User: Here are a target and a starting minibinder. How does the design sit?

Target, a Methylobacterium L,D-transpeptidase catalytic domain-containing protein: MAALPIEPLPAPPAPRLTPAPPVALPALRRGKVVGYPGAQGAGTIVVDTAARLLYLVRGDGTAVRYRVAVGRPGTTWKGVQTVTAKQEWPQWTPTPEMRRSRPGLPRTVAGGPRNPLGARALYLGSTLYRIHGTTDPDSIGRAASAGCFRMLNEDVIELYRFVPVGTKVEVI

Starting design: DDEADARLSYLYQQLMKALKYGASEKRLENIIKAIKEFAKKNPKLYKKFEKDFEKLIEEVKAAR

The predicted pose of the binder on its target:
């Protein structure tokens, strides 16, 4: 008596096979909607370090574009991370190296308009890398600390609203 | 409230510009007036950062 072949059950339907819907942009006031030919999926943040631009990919062939300050050439991190945490008016903890070079820095700086992280932070996989605001808007487009991406406070406040925890961030 | 946070940030940065680059008496009066109006519209939010604003206003006045 030969064993009967096992008739496979139909696979359950794949989770949604259609592309994710385009990212909604309620009350967009700061970012500029531009054509975006890149292949990244809807909801992905793409930081173009050479252009000093940040894109929130919509998934409909467009992205929302913002200006961003990046680190000096040769110090800019590139790769893929995920937004792991978000904070309004983030607290800032200077590194031990910063405290050694500037002995008046406290161990922790409370959130607020004086805080160098500005009005919002998006934390990328670790506390070393952030997309965050600024206390000095004239610094946008200048050299920044290694690994951090600075935005105008008004811009990051808007971006923060569109970006959930889990968002993929690609730095190129 | 995102709009209130953006306005608070903007007003503080106007004071920082006034400190860094200087400001006329008229411009400083206008900034302070705008801060007072913000405080009326957003009293709870302004209260959280009131000391930061007061200190910076004093610094701008002293630098004049």
């Amino acid at each position: 008596m030969a064993a009967l072949p096992i008739e496979p059950l139909p696979a359950p339907p794949a989770p949604r096979l259609t592309p994710a819907p385009p990212v909604a942009l309620p009350a967009l006031r700061r970012g500029k909607v531009v054509g975006y030919p890149g292949a990244q999926g809807a909801g992905t943040i793409v930081v173009d370090t050479a252009a000093r631009l940040l894109y929130l990919v919509r998934g409909d062939g467009t992205a929302v574009r913002y200006r961003v300050a990046v680190g000096r050439p040769g110090t800019t991190w590139k790769g893929v991370q995920t937004v792991t945490a978000k904070q309004e008016w983030p607290q800032w903890t200077p590194t031990p190296e910063m405290r050694r070079s500037r002995p008046g820095l406290p161990r922790t700086v409370a959130g607020g308009p004086r805080n160098p992280l500005g009005a919002r932070a998006l934390y990328l996989g670790s506390t070393l890398y952030r997309i965050h605001g600024t206390t000095d808007p004239d610094s946008i487009g200048r050299a920044a600390s290694a690994g951090c991406f600075r935005m105008l406070n008004e811009d990051v406040i808007e971006l923060y609203r569109f970006v959930p925890v889990g968002t993929k961030v690609e730095v190129i | 409230d995102d709009e209130a946070d953006a306005r608070l940030s903007y007003l503080y940065q106007q004071l920082m510009k006034a400190l860094k680059y200087g400001a006329s008496e008229k411009r400083l009066e206008n900034i302070i007036k705008a801060i007072k109006e913000f405080a009326k519209k957003n009293p709870k939010l302004y209260k959280k950062f009131e000391k930061d604003f007061e200190k910076l206003i004093e610094e701008v006045k002293a630098a004049r």

Model: Every structure and outcome here is a computer prediction, and none is measured. The binder leads with its first helix. Asp2 forms salt bridges with the target's Arg120 and Arg161, and Glu3 with its Arg29. Asp5 pairs with Arg120 and both touches and hydrogen-bonds to the target's Trp89, despite the nearby negative charge of Glu88. Further along, Ser9 and Tyr21 hydrogen-bond to the target's Asn153 and Asp138.

The binder's Leu8, and Phe49 from the third helix, rest against Trp89 and Pro113. Its Tyr12, Asp52 and Lys55 gather around the target's Arg114.

User: Which direction does affinity move with Asp5Tyr and Asp52Thr together?

Model: Sharply downward, in the prediction. Asp5 engages the target's Trp89 and Arg120, and Asp52 touches its Arg114, but the mutant has no reliable pose to compare. Tyrosine cannot keep the salt bridge, which may matter, though the two edits cannot be separated.

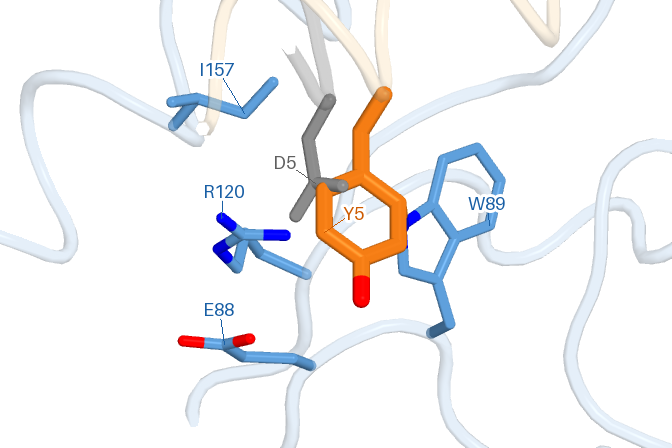
Asp5Tyr near Glu88, Trp89, Arg120 and Ile157, with the old side chain gray, the new one orange and target residues blue. In every panel, a dashed line is a polar contact in that particular model; the text follows the consensus of the predictions, so the two can differ.

User: Quick sanity check on Lys55Ser: gain, loss, or wash?

Model: A predicted gain. Lys55 holds a positive charge close to the target's Arg114, whereas serine makes no lasting contact. The benefit probably comes from removing repulsion. This mutant becomes the incumbent, the design that later edits build on.

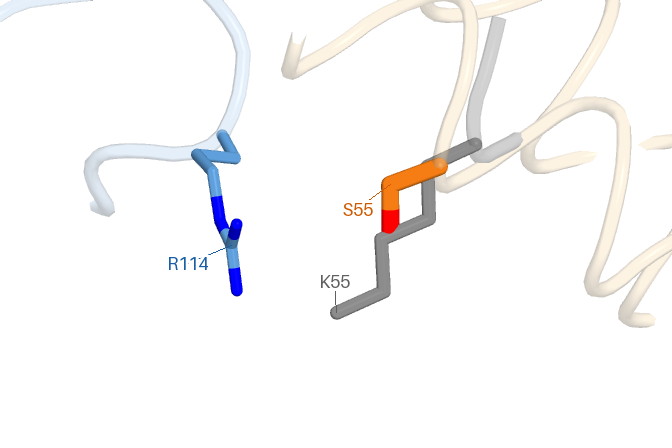
Lys55Ser beside the target's Arg114.

User: Would Ala6Leu with Ser9Thr count as affinity-maturing?

Model: Yes, the pair matures predicted affinity by a wide margin. Ala6 only grazes the target's Glu154 and Ile157, while leucine is long enough to settle against both. Thr9 trades serine's hydrogen bond to Asn153 for close contact with both Asn153 and Trp89. Better nonpolar contact seems to outweigh the lost hydrogen bonds, which include those from the binder's Gln13 and Tyr21. Both edits join the incumbent.

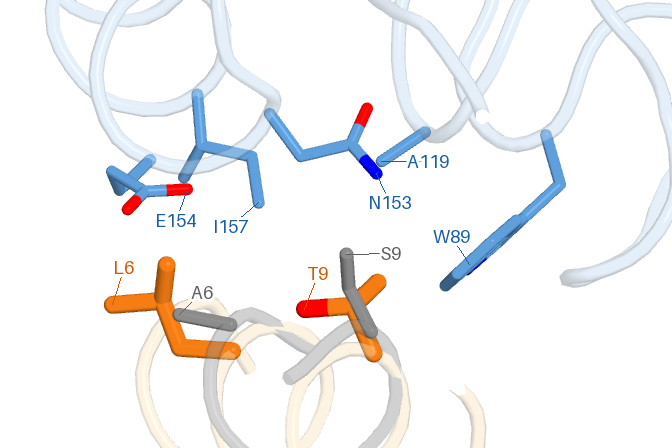
Ala6Leu and Ser9Thr among the target's Trp89, Ala119, Asn153, Glu154 and Ile157.

User: Which way does affinity go with Leu6Glu and Asp52Leu?

Model: Downward, as modelled. Glu6 keeps leucine's contacts and adds a salt bridge to the target's Arg29, but the binder's Glu3 loses its own, so the pairing merely changes hands. Leu52 still touches Pro113 and Arg114 but lacks the salt bridge Asp52 makes to Arg114 in this incumbent. The binder's Phe49 also leaves Trp89. Either edit could be responsible.

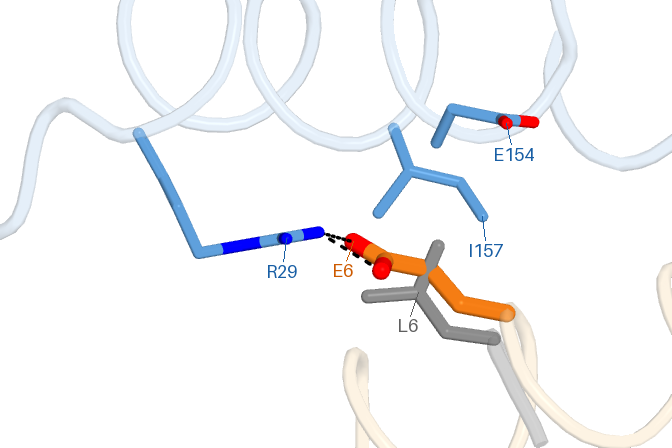
Leu6Glu with the target's Arg29, Glu154 and Ile157.

User: Reverting with Thr9Ser: gain, loss, or wash?

Model: A computed wash. Serine gives up threonine's snug contact with the target's Trp89 and Asn153 but recovers the hydrogen bond to Asn153, and the binder's Tyr21 regains Asp138. This suggests that Leu6 supplies most of the earlier paired gain. The incumbent keeps Thr9.

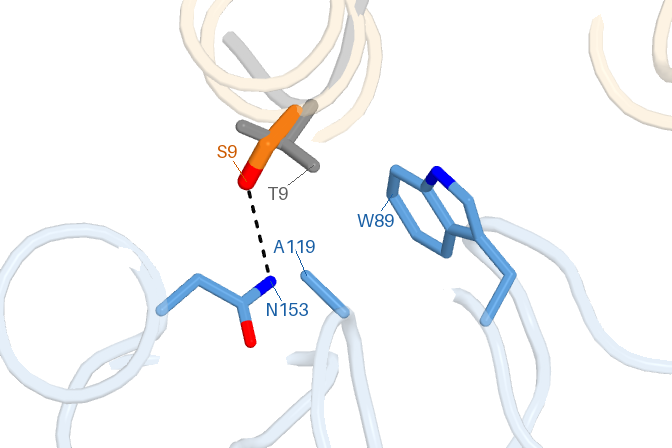
Thr9Ser near the target's Trp89, Ala119 and Asn153.

User: Is Phe49Tyr an affinity-maturing change?

Model: No, it erodes predicted affinity. Phe49 lies against the target's Trp89, Gly112 and Pro113. Tyrosine keeps the loop contacts but loses Trp89, and the binder's Asp52 slips off Pro113. The added hydroxyl may be hard to accommodate in this largely nonpolar spot.

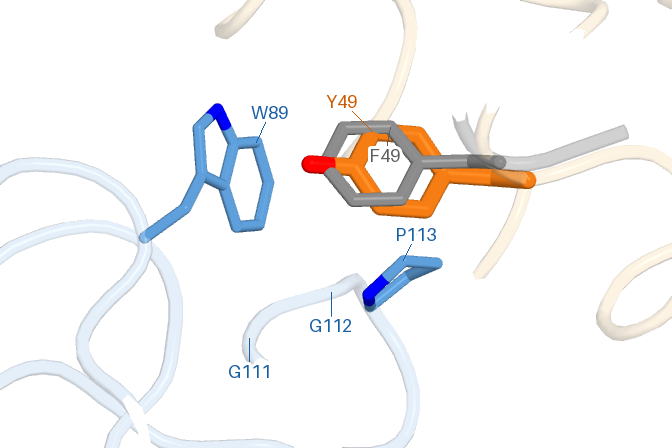
Phe49Tyr beside the target's Trp89, Gly111, Gly112 and Pro113.

User: Where does Leu6Phe take affinity?

Model: Downward, by prediction. Leucine reaches both Glu154 and Ile157 on the target, while phenylalanine keeps only Glu154. A flat, rigid ring apparently fits against Ile157 less well than a branched chain, so greasy bulk alone is not enough.

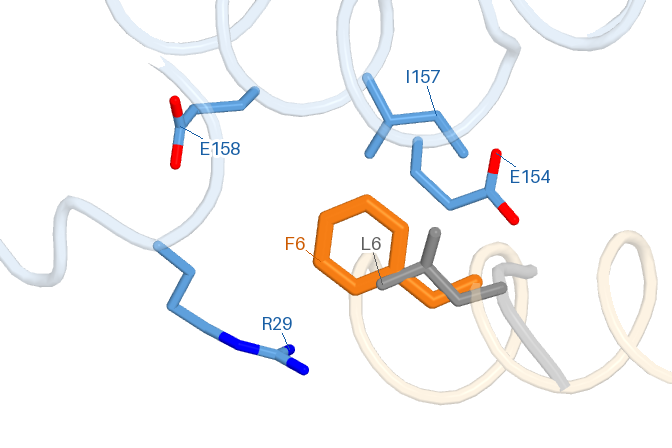
Leu6Phe with the target's Arg29, Glu154, Ile157 and Glu158.

User: Quick check on Asp5Glu: gain, loss, or wash?

Model: A large predicted loss. Glutamate keeps the hydrogen bond to the target's Trp89 and the salt bridge to Arg120, and it still sits near Glu88. However, it no longer nestles against Trp89, and the binder's Asp2 loses its bridge to Arg120. With the charge unchanged, the extra carbon probably disturbs a tightly spaced network.

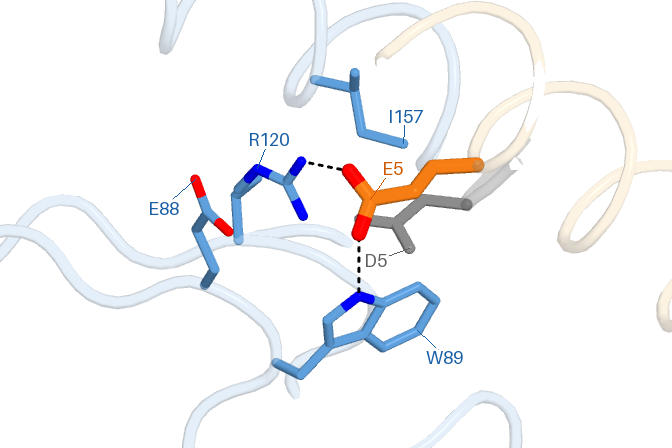
Asp5Glu among the target's Glu88, Trp89, Arg120 and Ile157.

User: Would Tyr12Ala be considered affinity-maturing?

Model: Yes, it matures modelled affinity. Tyrosine touches the target's Pro113 and Arg114, and alanine only Pro113, but the surroundings rearrange. The binder's Met16 reaches Thr135, Ser55 hydrogen-bonds to Arg114, and Tyr21 regains Asp138, although Asp52 loses its salt bridge to Arg114. Removing the ring may let the neighbours settle better. This mutant is the new incumbent.

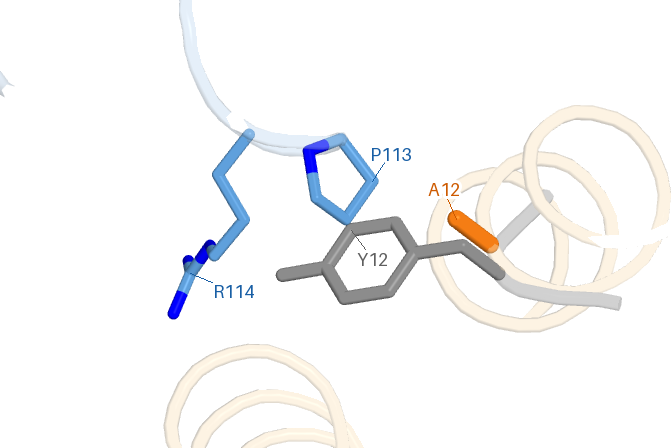
Tyr12Ala beside the target's Pro113 and Arg114.

User: Which direction does affinity move with Asp2Glu and Lys20Ile?

Model: Steeply downward, in the model. Asp2 bridges the target's Arg120 and Arg161, whereas Glu2 stays with Arg161 and Ile157 but loses Arg120. Lys20 only brushes the target's Asp136, isoleucine finds no regular partner, and the binder's Met16 leaves Thr135. The lost bridge is a plausible cause, but neither edit is isolated.

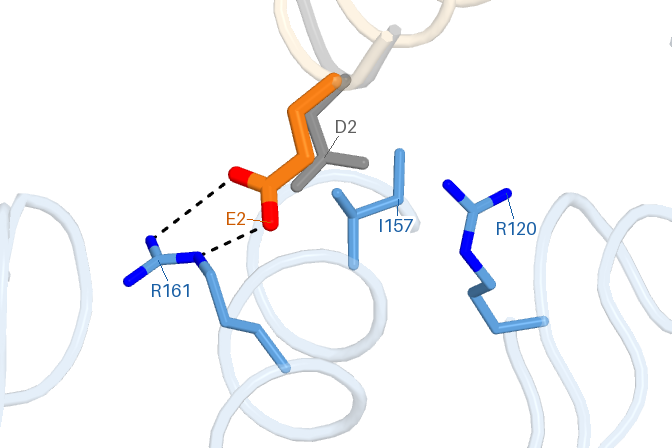
Asp2Glu with the target's Arg120, Ile157 and Arg161.

User: And Asp2Glu with Leu6Gln: gain, loss, or wash?

Model: A heavy computed loss. Asp2 and Leu6 both lean on the target's Ile157, and with both replaced the mutant has no trustworthy pose. Lengthening the acid while making its neighbour polar may undermine this end of the helix, but there are no dependable new contacts to confirm that.

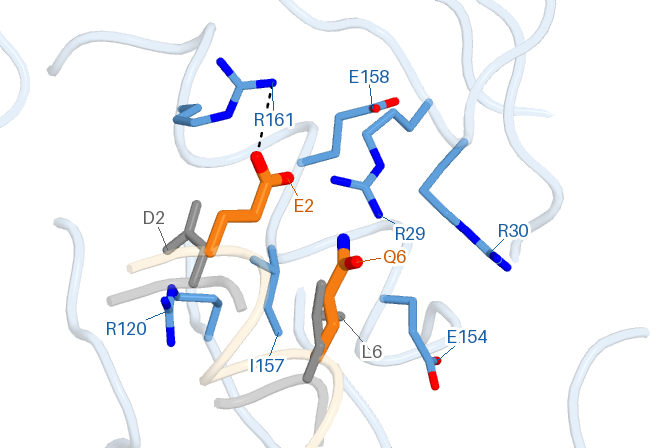
Asp2Glu and Leu6Gln near the target's Arg29, Arg30, Arg120, Glu154, Ile157, Glu158 and Arg161.

User: Does Asp5Phe mature affinity?

Model: No, it severely erodes predicted affinity. The ring lies against the target's Trp89 and Gly112 and removes the like charge near Glu88, but it forfeits aspartate's hydrogen bond and salt bridge. The binder's Asp2 also loses Ile157 and Arg161, and Glu3 loses Arg29. Together with the glutamate result, this suggests that position 5 needs both a short reach and a negative charge.

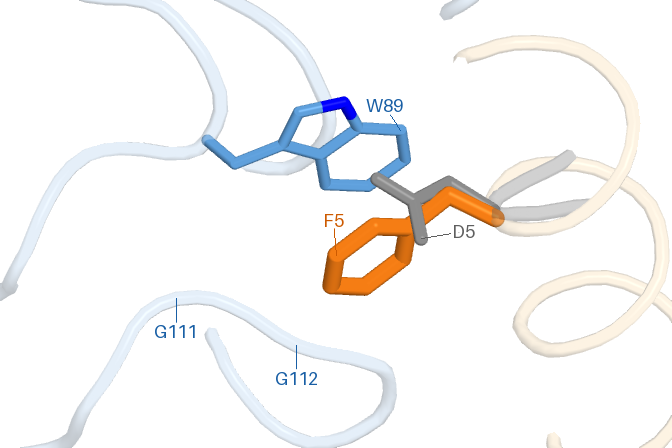
Asp5Phe with the target's Trp89, Gly111 and Gly112, the old binder overlaid on the new pose.

User: Which way does affinity move with Phe49Tyr, now that the incumbent has Ala12?

Model: Far downward, as predicted here. Tyrosine again keeps the target's Gly112 and Pro113 and loses Trp89. The first helix shifts its contacts too: Asp2 and Leu6 pick up Trp89, while Asp2 and Glu3 lose their bridges to Arg161 and Arg29. Losing Trp89 in both backgrounds suggests that this contact is central to Phe49's value.

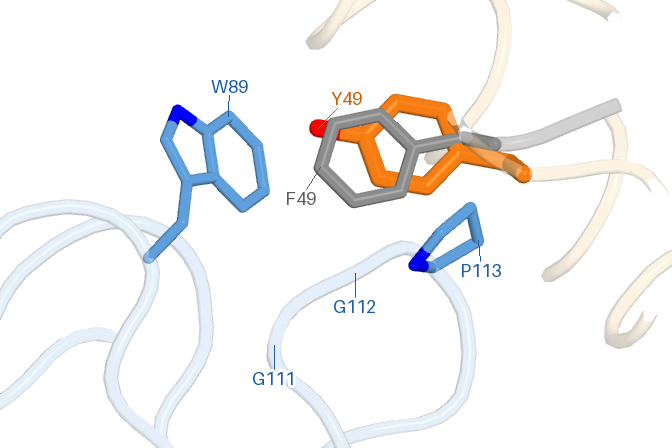
Phe49Tyr in the Ala12 background, with the target's Trp89, Gly111, Gly112 and Pro113.

User: Sanity check on Tyr21Asn: gain, loss, or wash?

Model: A wash, in the prediction. Tyr21 hydrogen-bonds to the target's Asp138, and the shorter asparagine holds no steady contact. That bond comes and goes among the mutants and appears to add little, perhaps because water can replace it. The incumbent keeps Tyr21.

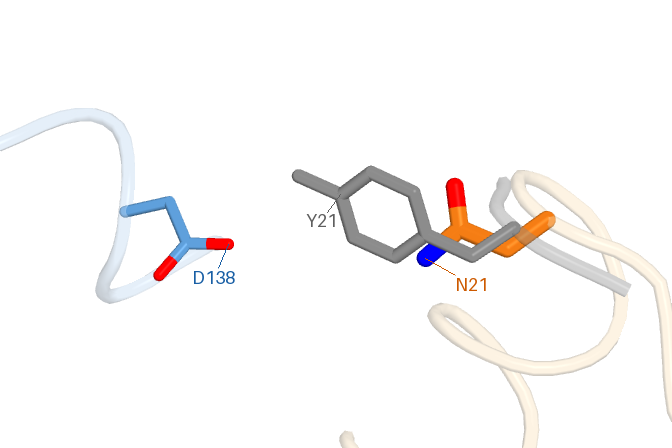
Tyr21Asn and the target's Asp138.

User: Would Leu6Met with Leu56Val be affinity-maturing?

Model: No, modelled affinity erodes badly. Met6 touches the target's Glu154 and Ile157 as leucine does, but Val56 only skims Arg114, which Leu56 rests against. The binder's Leu8 also loses Pro113, Met16 loses Thr135, and Tyr21 loses Asp138. The shorter valine may loosen the hold on the Arg114 loop, though methionine could share the blame.

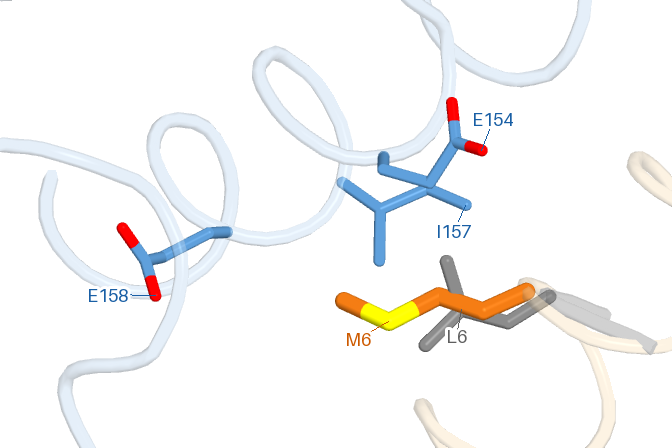
Leu6Met with the target's Glu154, Ile157 and Glu158.

User: In which direction does Asp52Pro move affinity?

Model: Downward, as computed. Asp52 touches the target's Pro113 and Arg114, and proline keeps only Pro113. The binder's Leu8 and Met16 lose Pro113 and Thr135, respectively. Proline removes a negative charge near an arginine and lacks the backbone NH that a helix relies on, and either could contribute.

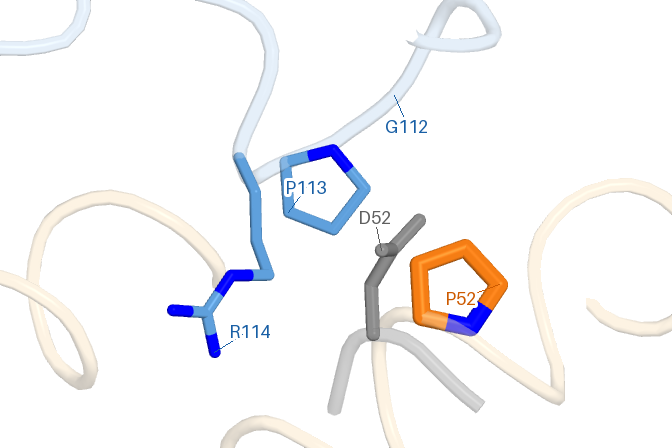
Asp52Pro beside the target's Gly112, Pro113 and Arg114.

User: Leu8Lys: gain, loss, or wash?

Model: A large predicted loss. Leu8 touches the target's Trp89 and Pro113, while lysine keeps only Trp89. The binder's Leu56 picks up Pro113, but Phe49 loses it, and Met16 and Tyr21 lose their partners. A charged side chain probably disrupts the nonpolar cluster that Leu8 and Phe49 form there.

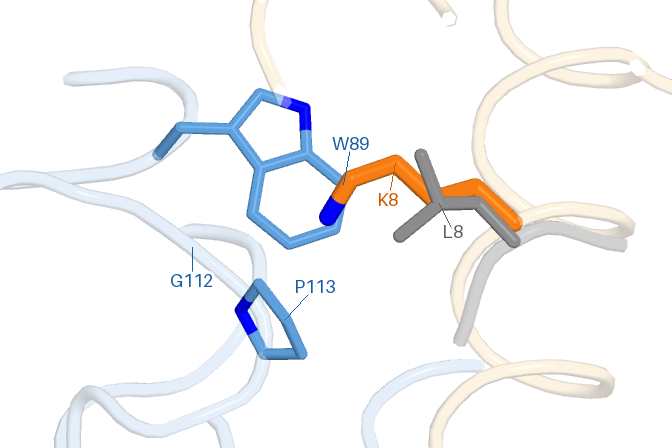
Leu8Lys with the target's Trp89, Gly112 and Pro113.

User: Which design comes out best overall?

Model: The incumbent carrying Ala6Leu, Ser9Thr, Tyr12Ala and Lys55Ser. Its predicted binding is far better than the start's, and its interface is modelled with confidence.

Final design: DDEADLRLTYLAQQLMKALKYGASEKRLENIIKAIKEFAKKNPKLYKKFEKDFESLIEEVKAAR

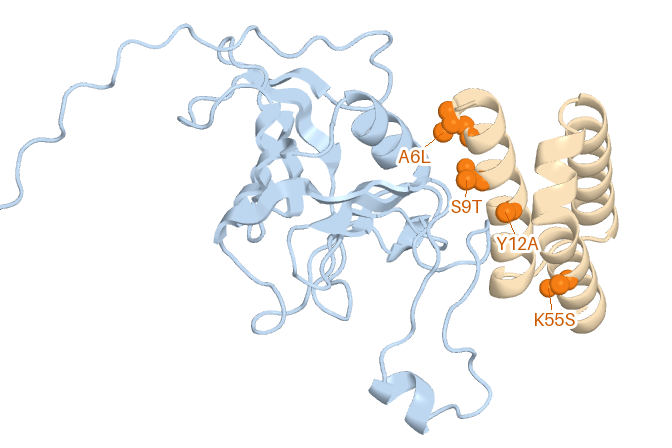
The whole final complex, with the target pale blue, the binder pale orange and side chains that differ from the start as orange spheres.

User: So what does this target want from a binder?

Model: The predictions favor short acids at the start of the first helix, facing the target's arginines. Asp5 has the clearest support, since neither a longer acid nor an aromatic ring replaces it. Asp2 also looks worth keeping, though it only changes alongside other edits, and Glu3 supplies the bridge to Arg29.

They also favor well-fitted nonpolar side chains: Leu6 against the target's Glu154 and Ile157, and Leu8 and Phe49 against Trp89 and Pro113. Avoid a ring at 6, lysine at 8 and a hydroxyl on the ring at 49.

Around the target's Arg114, the preference is for small residues at 12 and 55, with Asp52 and Leu56 retained and Glu59 providing a salt bridge. Avoid positive charge at 55 and proline at 52. Positions 9 and 21 look more forgiving, with serine or threonine serving at 9, and tyrosine or asparagine at 21.